The target was YigI, a bacterial thioesterase that acts on medium- and long-chain acyl-CoA. The site was an exposed stretch of its β-sheet, flanked by helices and loops, where charged and polar side chains lay among small nonpolar patches.

Target sequence: MTPVFERILASFRQQSFMQTLGAQLTDAKEGEVSIELPFSDALCQQQGFLHAGVVATLADNVCGYAALTQTPDGADVVTAEFKINFVRPAIGERLVAQGTVETVGKRLCVCRGEVSAISQGTRKTVALVQATVAIV

The binder was an 85-residue miniprotein that faced this site with four strands and a loop.

Starting binder sequence: MEQLRRTSEKVLRELGKEEGLSDETIEEIIKNAKFSAVREENISGNMLYSVVYDYKDKDGRRAQLSVIFLEKDTGKPRNASLNLQ

Backbone model:
């Protein structure tokens, strides 16, 4: 495992909420992070799609962790704001979220994220996010 | 594929015992869970297997094991999580 992946994985494992969702960190490198979530009907809203809150959580996490890869050891990040657009229903076998750092400033990172649904080998975008992440 | 199952089931036994599941319950999950494996390229350019065992009993209790492997080392999981509900 790379040191970057190990650092992000250690933080990810401390989030009991991500364990409750069943989310798994799939990769992390400088400026980029991916997380997967297997579908579960326990996480669905009333029409059988994964709840928008679940999608938003993945989007926020990949942006925050992407920003964290760009900080010194011992630093931390908090999301200052993000905007998310839900562009398709969140349904499929699993969701895949990817986050990337667009710019790194002294106190702020701007990140972009995408959440997609995977079904039968087809990938469809579910949500797009831009986030401002504060370095603390 | 056989090594993915063998290693994943070993992980399920280890994590299941840590969660306090009986040996009988662990073996029922192994026997009856829906297995899936998806092969994918990660952002670092490495090929991964994303493995899921998904189990639900008649009483609505659930167990979901998720294991990530690098394709080049399917005998050693990169990370794993067991979710019980």
């Amino acid at each position: 495992m790379t040191p970057v992946f190990e650092r992000i994985l250690a933080s990810f494992r401390q989030q009991s909420f991500m364990q409750t969702l069943g989310a798994q960190l799939t990769d992390a490198k400088e400026g980029e992070v991916s997380i997967e979530l297997p579908f579960s009907d326990a996480l669905c809203q009333q029409q059988g799609f994964l709840h928008a809150g679940v999608v938003a959580t993945l989007a926020d996490n990949v942006c925050g962790y992407a920003a964290l890869t760009q900080t010194p050891d011992g630093a931390d990040v908090v999301t200052a704001e993000f905007k998310i657009n839900f562009v398709r229903p969140a349904i499929g076998e699993r969701l895949v979220a990817q986050g990337t750092v667009e710019t790194v400033g002294k106190r702020l990172c701007v990140c972009r994220g995408e959440v997609s649904a995977i079904s039968q080998g087809t990938r469809k975008t579910v949500a797009l996010v831009q986030a401002t992440v504060a370095i603390v | 594929m056989e090594q993915l199952r063998r290693t994943s089931e070993k992980v399920l036994r280890e994590l299941g015992k840590e969660e306090g599941l009986s040996d009988e319950t662990i073996e029922e999950i192994i026997k009856n869970a829906k297995f899936s494996a998806v092969r994918e390229e990660n952002i670092s350019g490495n090929m991964l297997y994303s493995v899921v065992y998904d189990y639900k009993d008649k009483d609505g209790r659930r167990a979901q094991l998720s294991v990530i492997f690098l394709e080049k080392d399917t005998g050693k999981p990169r990370n794993a999580s067991l979710n019980l509900q």

All structures were models, and every effect on binding was predicted from them, not measured. Each mutant was made from the current lead, initially the starting design, and compared with it. Edited residues always belonged to the binder.

## Mutant 1: V52→M

V52→M lengthened a second-strand residue that rested against target P38. Predicted affinity was lower, and the mutant could not be placed reliably on the target. A compact, β-branched valine may have suited this spot better than a flexible methionine.

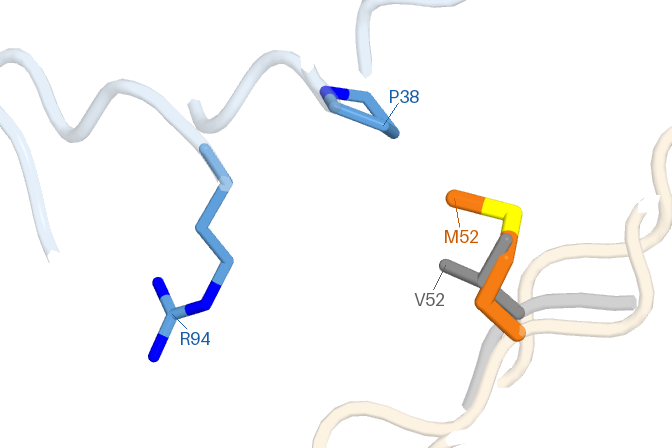
V52→M near target P38 and R94, with the old side chain gray, the new one orange and target residues blue. Only one of the repeated predictions is pictured each time, with dashes for its possible hydrogen bonds; the description keeps to bonds found in a majority of the models.

## Mutant 2: S81→L

S81→L replaced a fourth-strand serine that only grazed target Q19 and Q24. The mutant scored below the current lead, with no dependable binding geometry. Leucine was possibly too bulky or too nonpolar beside those glutamines.

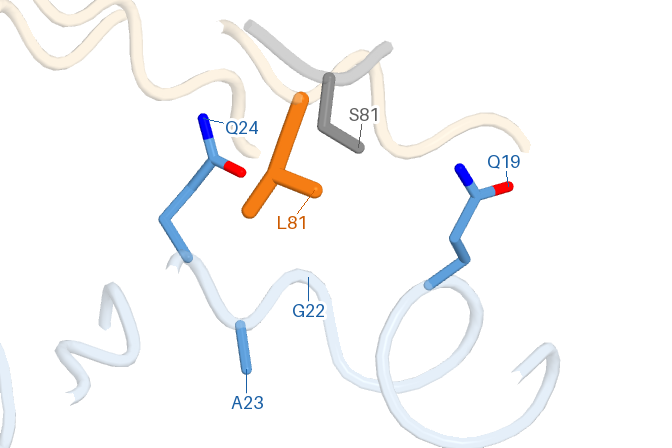
S81→L, overlaid on the earlier design's pose, near target Q19, G22 and Q24.

## Mutant 3: I43→L + S66→V + L70→D

Binder I43, in the loop, lay against target D27, E32, V33 and Q98, with backbone hydrogen bonds to D27 and K29. Binder S66 touched target Q24 and bonded to it through the backbone, while binder L70 had no consistent partner. Together the edits lowered predicted affinity and left the pose uncertain. No single edit could be blamed.

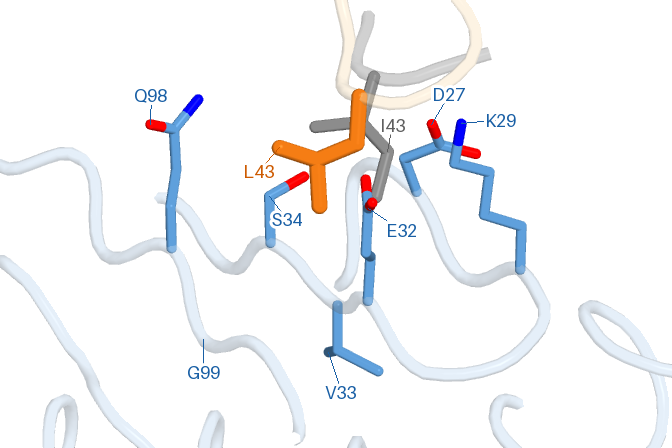
I43→L among target D27, E32, V33 and Q98.

## Mutant 4: I43→W + S44→R + V52→Y

These edits enlarged binder I43, beside target V33 and Q98; binder S44, hydrogen-bonded to target D27; and binder V52, over target P38. The combination scored below the current lead. No convincing complex emerged, perhaps because the added bulk kept the surfaces apart.

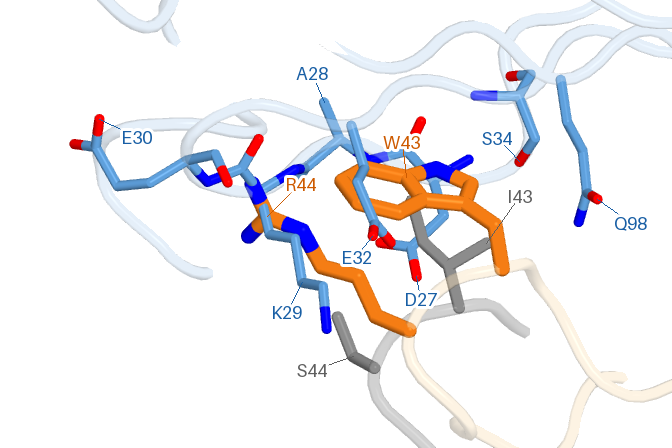
I43→W + S44→R, overlaid on the earlier design's pose, near target D27, E32 and Q98.

## Mutant 5: N42→Y + S50→N + S66→N

All the replaced residues made hydrogen bonds: N42 to target D27, S50 to target E36 and R94, and the S66 backbone to target Q24. Predicted affinity came out lower. The mutant's placement was unresolved, so disruption of this polar network was only a plausible explanation.

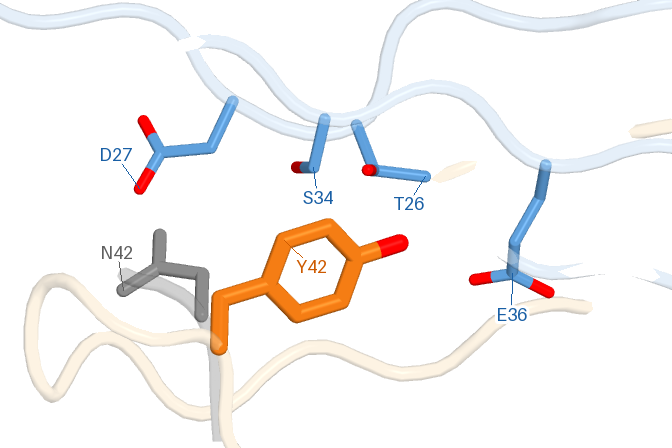
N42→Y, overlaid on the earlier design's pose, near target T26, D27 and E36.

## Mutant 6: S66→Q

S66→Q changed only the third-strand serine next to target Q24. It scored below the current lead and gave no trustworthy pose. Glutamine offers the same backbone groups as serine, so the trouble probably lay in fitting its longer side chain.

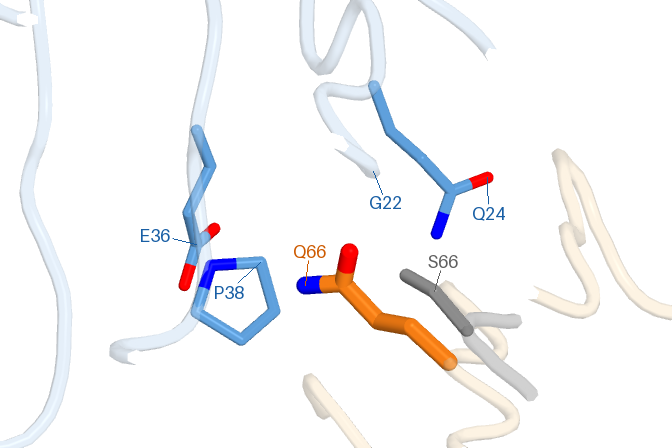
S66→Q beside target G22, Q24, E36 and P38.

## Mutant 7: E40→M + R61→K + R78→I

Binder E40, on the first strand, sat near the like charge of target E36. Binder R61 had no lasting contact, and binder R78 leaned on target M1 and F5 while forming a salt bridge with target D27. Predicted affinity was far higher, and this mutant became the current lead.

The new M40 packed against target R94 and V96, I78 touched only target M1, and K61 stayed out of contact. Binder V38 reached target E93, and binder I68 met target Q24 and E36. Binder I43 lost its backbone bond to target K29, and binder Q64 left target P38. Trading charge repulsion for nonpolar packing at position 40 was an appealing explanation, but no mutant isolated that edit.

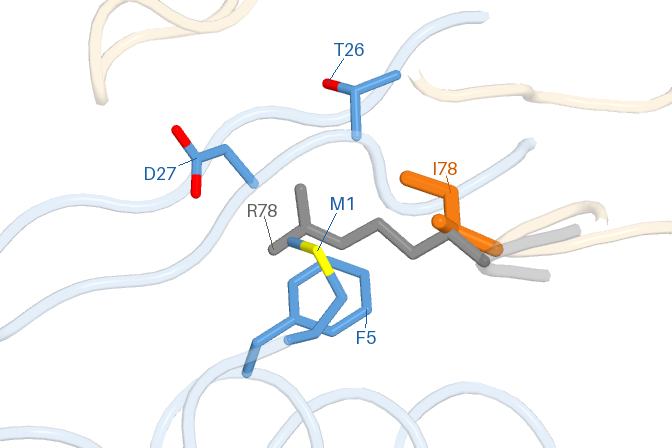
R78→I near target M1, F5, T26 and D27.

## Mutant 8: A37→V

A37→V altered a first-strand alanine in only marginal contact with target R94. The mutant scored above the current lead and replaced it. Valine touched that arginine just as lightly, so contacts did not explain the gain. Its preference for β-structure may have steadied the strand.

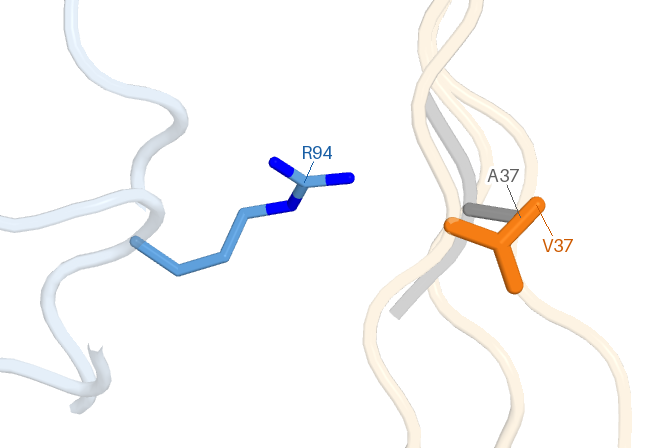
A37→V next to target R94.

## Mutant 9: I68→V

I68→V trimmed a third-strand side chain lying on target T26 and E36. Predicted affinity was essentially unchanged, and the current lead kept isoleucine. Valine still met target T26 and touched Q24 in place of E36, suggesting that either branched side chain could serve.

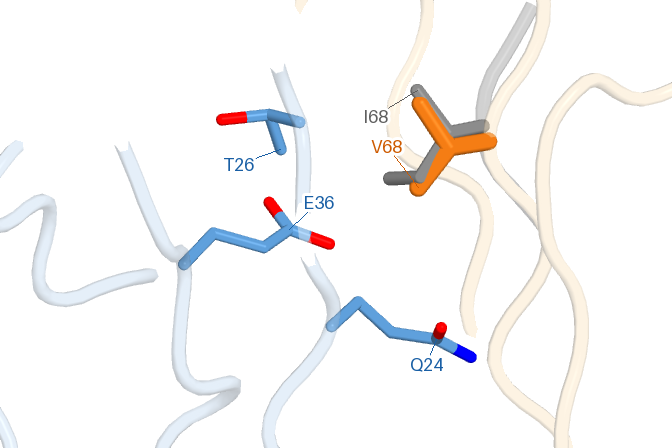
I68→V against target Q24, T26 and E36.

## Mutant 10: V37→P + L48→I + I78→Y

Before these edits, V37 brushed target R94, L48 rested on target T26, and I78 touched target M1. The mutant scored far below the current lead.

P37 remained peripheral and I48 lost steady contact, although Y78 reached target M1 and F5 and binder I43 regained its bond to target K29. Binder S36 and S66 lost hydrogen bonds to target R94 and Q24, respectively, and binder M40 parted from target I118. Proline lacks a backbone NH and could have distorted the first strand, though its effect was not separable from the others.

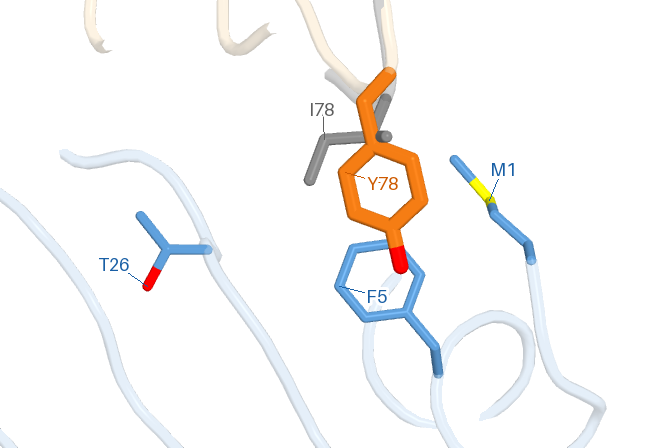
I78→Y beside target M1, F5 and T26.

## Mutant 11: I43→V

I43→V shortened the loop residue nestled among target D27, E32, V33 and Q98. It scored about level with the current lead and was not adopted. Valine kept these partners except V33, while binder V38 picked up target I118. Isoleucine's extra carbon seemed dispensable.

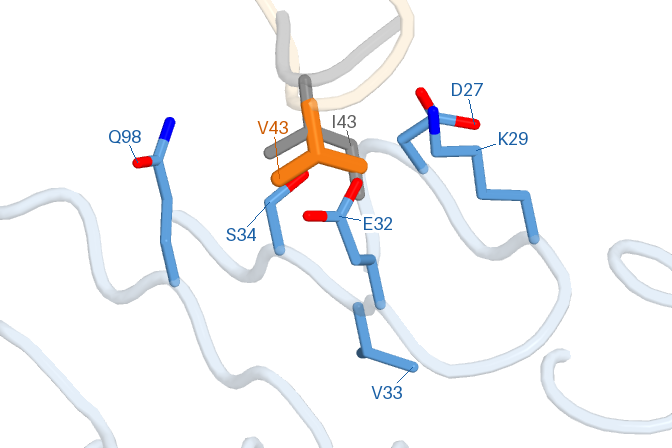
I43→V among target D27, E32, V33 and Q98.

## Mutant 12: S44→A + S50→N + S66→D

Each edit removed a hydrogen-bonding serine: S44 at target D27, S50 at target E36 and R94, and S66 at target Q24. Predicted affinity was much lower, with no reliable arrangement of the chains. The lost hydroxyls, or a new negative charge near target E36, may have contributed.

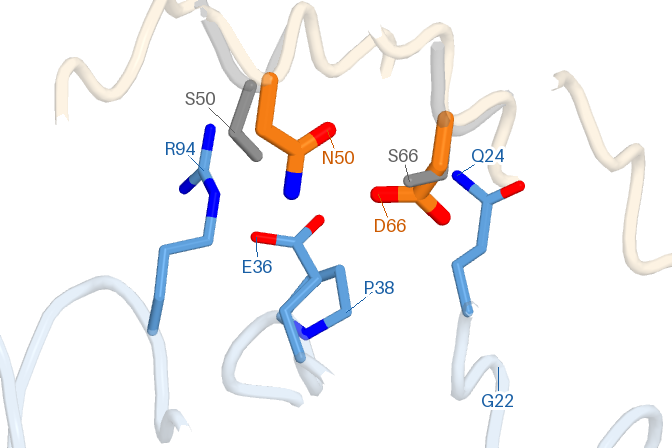
S50→N + S66→D, overlaid on the earlier design's pose, near target Q24, E36 and R94.

## Mutant 13: I43→V + V52→A + V67→E

I43→V, beside target E32 and Q98, returned with edits to V52, which lay on target P38 and R94, and V67, which skimmed target Q24. This set scored far below the current lead and yielded no clear pose. Since I43→V alone had been neutral, suspicion fell on reduced packing at position 52, the new charge at 67, or both.

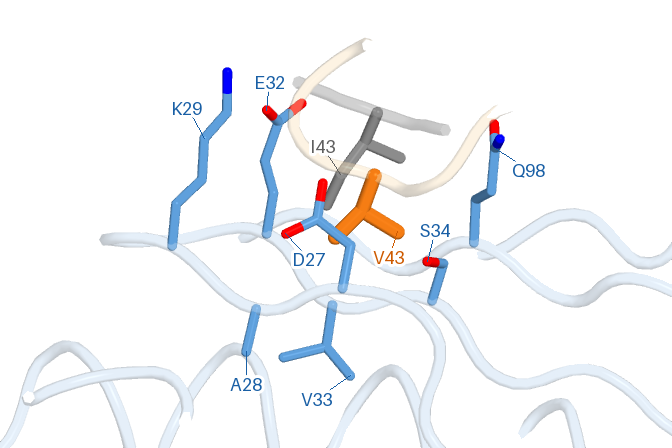
I43→V, overlaid on the earlier design's pose, near target D27, E32, V33 and Q98.

## Mutant 14: I43→Y

I43→Y put an aromatic ring where isoleucine met target D27, E32, V33 and Q98. The result was a lower predicted affinity. Tyrosine exchanged packing on target D27 for a backbone hydrogen bond, kept the other partners and reached target T100. The contacts did not account for the loss, though the ring may have fitted less comfortably than a compact side chain.

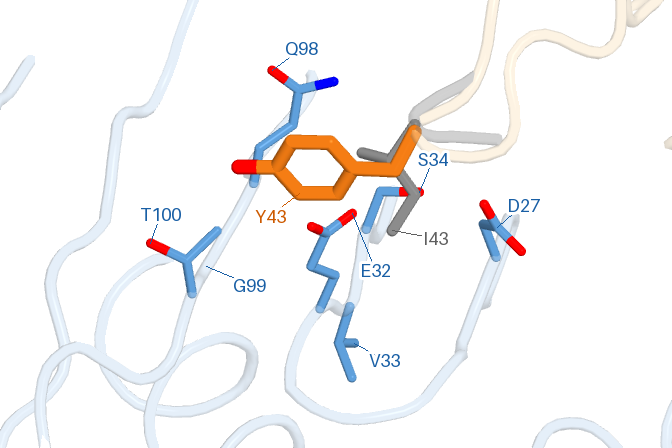
I43→Y near target D27, E32, V33, Q98 and T100.

## Mutant 15: N83→D

N83→D replaced a fourth-strand amide that hydrogen-bonded to the backbone of target Q19 and T20. The mutant scored below the current lead, and aspartate hardly engaged either residue. Asparagine can donate hydrogen bonds to backbone carbonyls and charged aspartate cannot, which probably explained the difference despite their similar shapes.

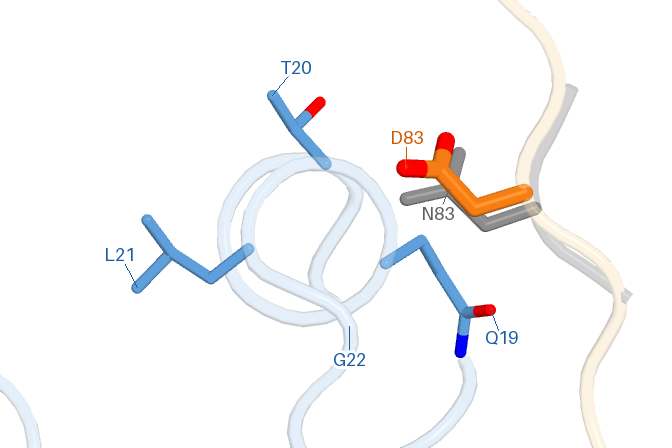
N83→D beside target Q19, T20, L21 and G22.

## Mutant 16: Q85→T

Q85→T shortened the binder's C-terminal residue, which bonded to the backbone of target T20. Predicted affinity stayed about the same, so glutamine remained. Threonine made no persistent contact, implying that this bond at the chain's end contributed little.

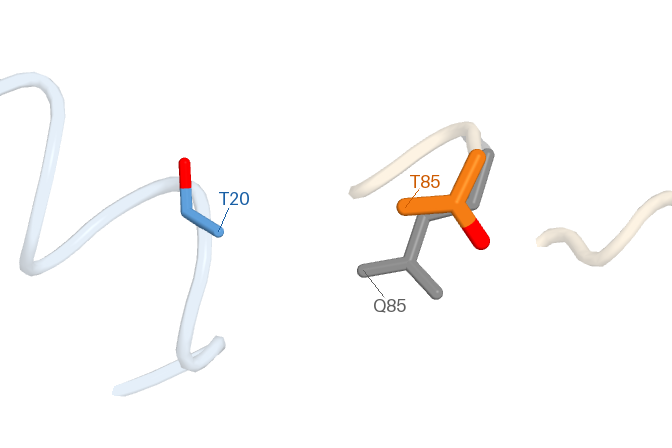
Q85→T near target T20.

## Mutant 17: S66→R

S66→R introduced a long, charged side chain where serine held target Q24 through packing and both backbone and side-chain hydrogen bonds. Predicted affinity was far lower.

Arginine bonded to the backbone of target G22 and lay across G22, Q24 and P38, but neither it nor binder N79 hydrogen-bonded to target Q24. As with S66→Q, a long side chain seemed a poor fit for this close polar junction.

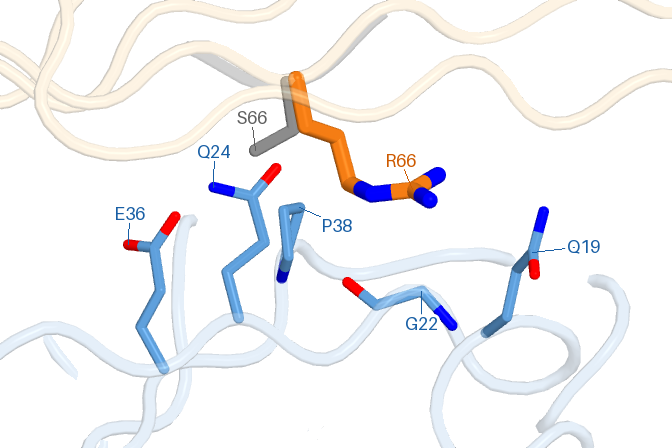
S66→R among target G22, Q24, E36 and P38.

## Mutant 18: S44→R

S44→R changed the loop serine whose backbone and hydroxyl both bonded to target D27. It scored below the current lead.

Arginine instead formed a salt bridge with target D27 and bonded to the backbone of target A28. Binder I43 gained contact with target K29, but binder L48 lost target T26. A flexible, exposed charge pair apparently did not make up for serine's close-range bonds.

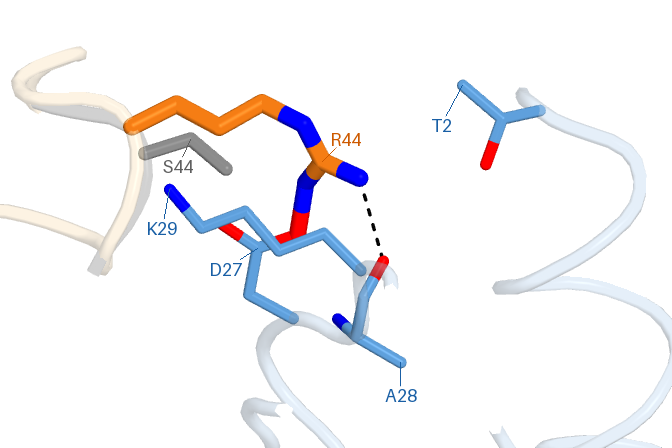
S44→R beside target D27, A28 and K29.

## Mutant 19: N79→H

N79→H replaced a fourth-strand asparagine that lay against target Q24 and hydrogen-bonded to target R13, Q24 and the L25 backbone. Predicted affinity was lower than for the current lead.

Histidine kept the bonds to target Q24 and L25 and added packing on L9, F12 and L25, but lost R13. Among other shifts, binder M40 moved off target I118. The broader packing may have been worth less than the amide's hydrogen bonding.

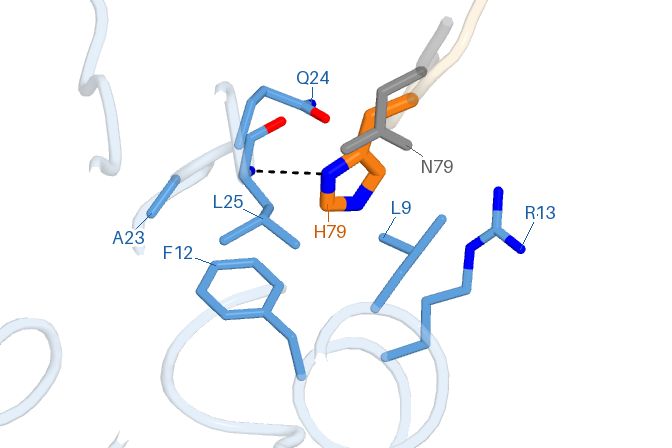
N79→H near target L9, F12, R13, Q24 and L25.

## The resulting design

Mutant 8 was the best design overall, carrying A37→V + E40→M + R61→K + R78→I. Its predicted affinity was far higher than the starting design's, and its interface was modelled with confidence.

Final binder sequence: MEQLRRTSEKVLRELGKEEGLSDETIEEIIKNAKFSVVRMENISGNMLYSVVYDYKDKDGKRAQLSVIFLEKDTGKPINASLNLQ

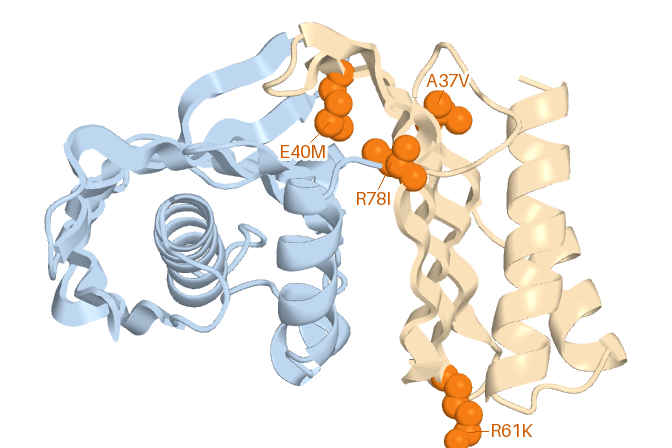
The final complex, with the target pale blue, the binder pale orange and side chains that differ from the start shown as orange spheres.

The predictions favored short polar side chains at the binder's hydrogen-bonding positions: S44 for target D27, S66 for target Q24, N79 for target R13, Q24 and L25, and a donor such as N83 for the backbone of target Q19 and T20. Binder N42 and S50 also belonged to this network, though neither was edited alone.

Around these, the predictions favored moderately sized nonpolar residues: valine at binder position 52 over target P38, isoleucine or valine at binder positions 43 and 68, and a strand-forming valine at 37. The best-scoring combination also placed methionine at binder position 40, where an acid had faced target E36.

The predictions argued against long side chains at binder positions 44, 52 and 66, rings at 43 and 79, leucine at 81 and an acid at 83. Proline within a strand was suspect too, though it appeared only alongside other edits. On this surface, the models generally preferred keeping close hydrogen bonds to reaching extra target residues with a larger side chain.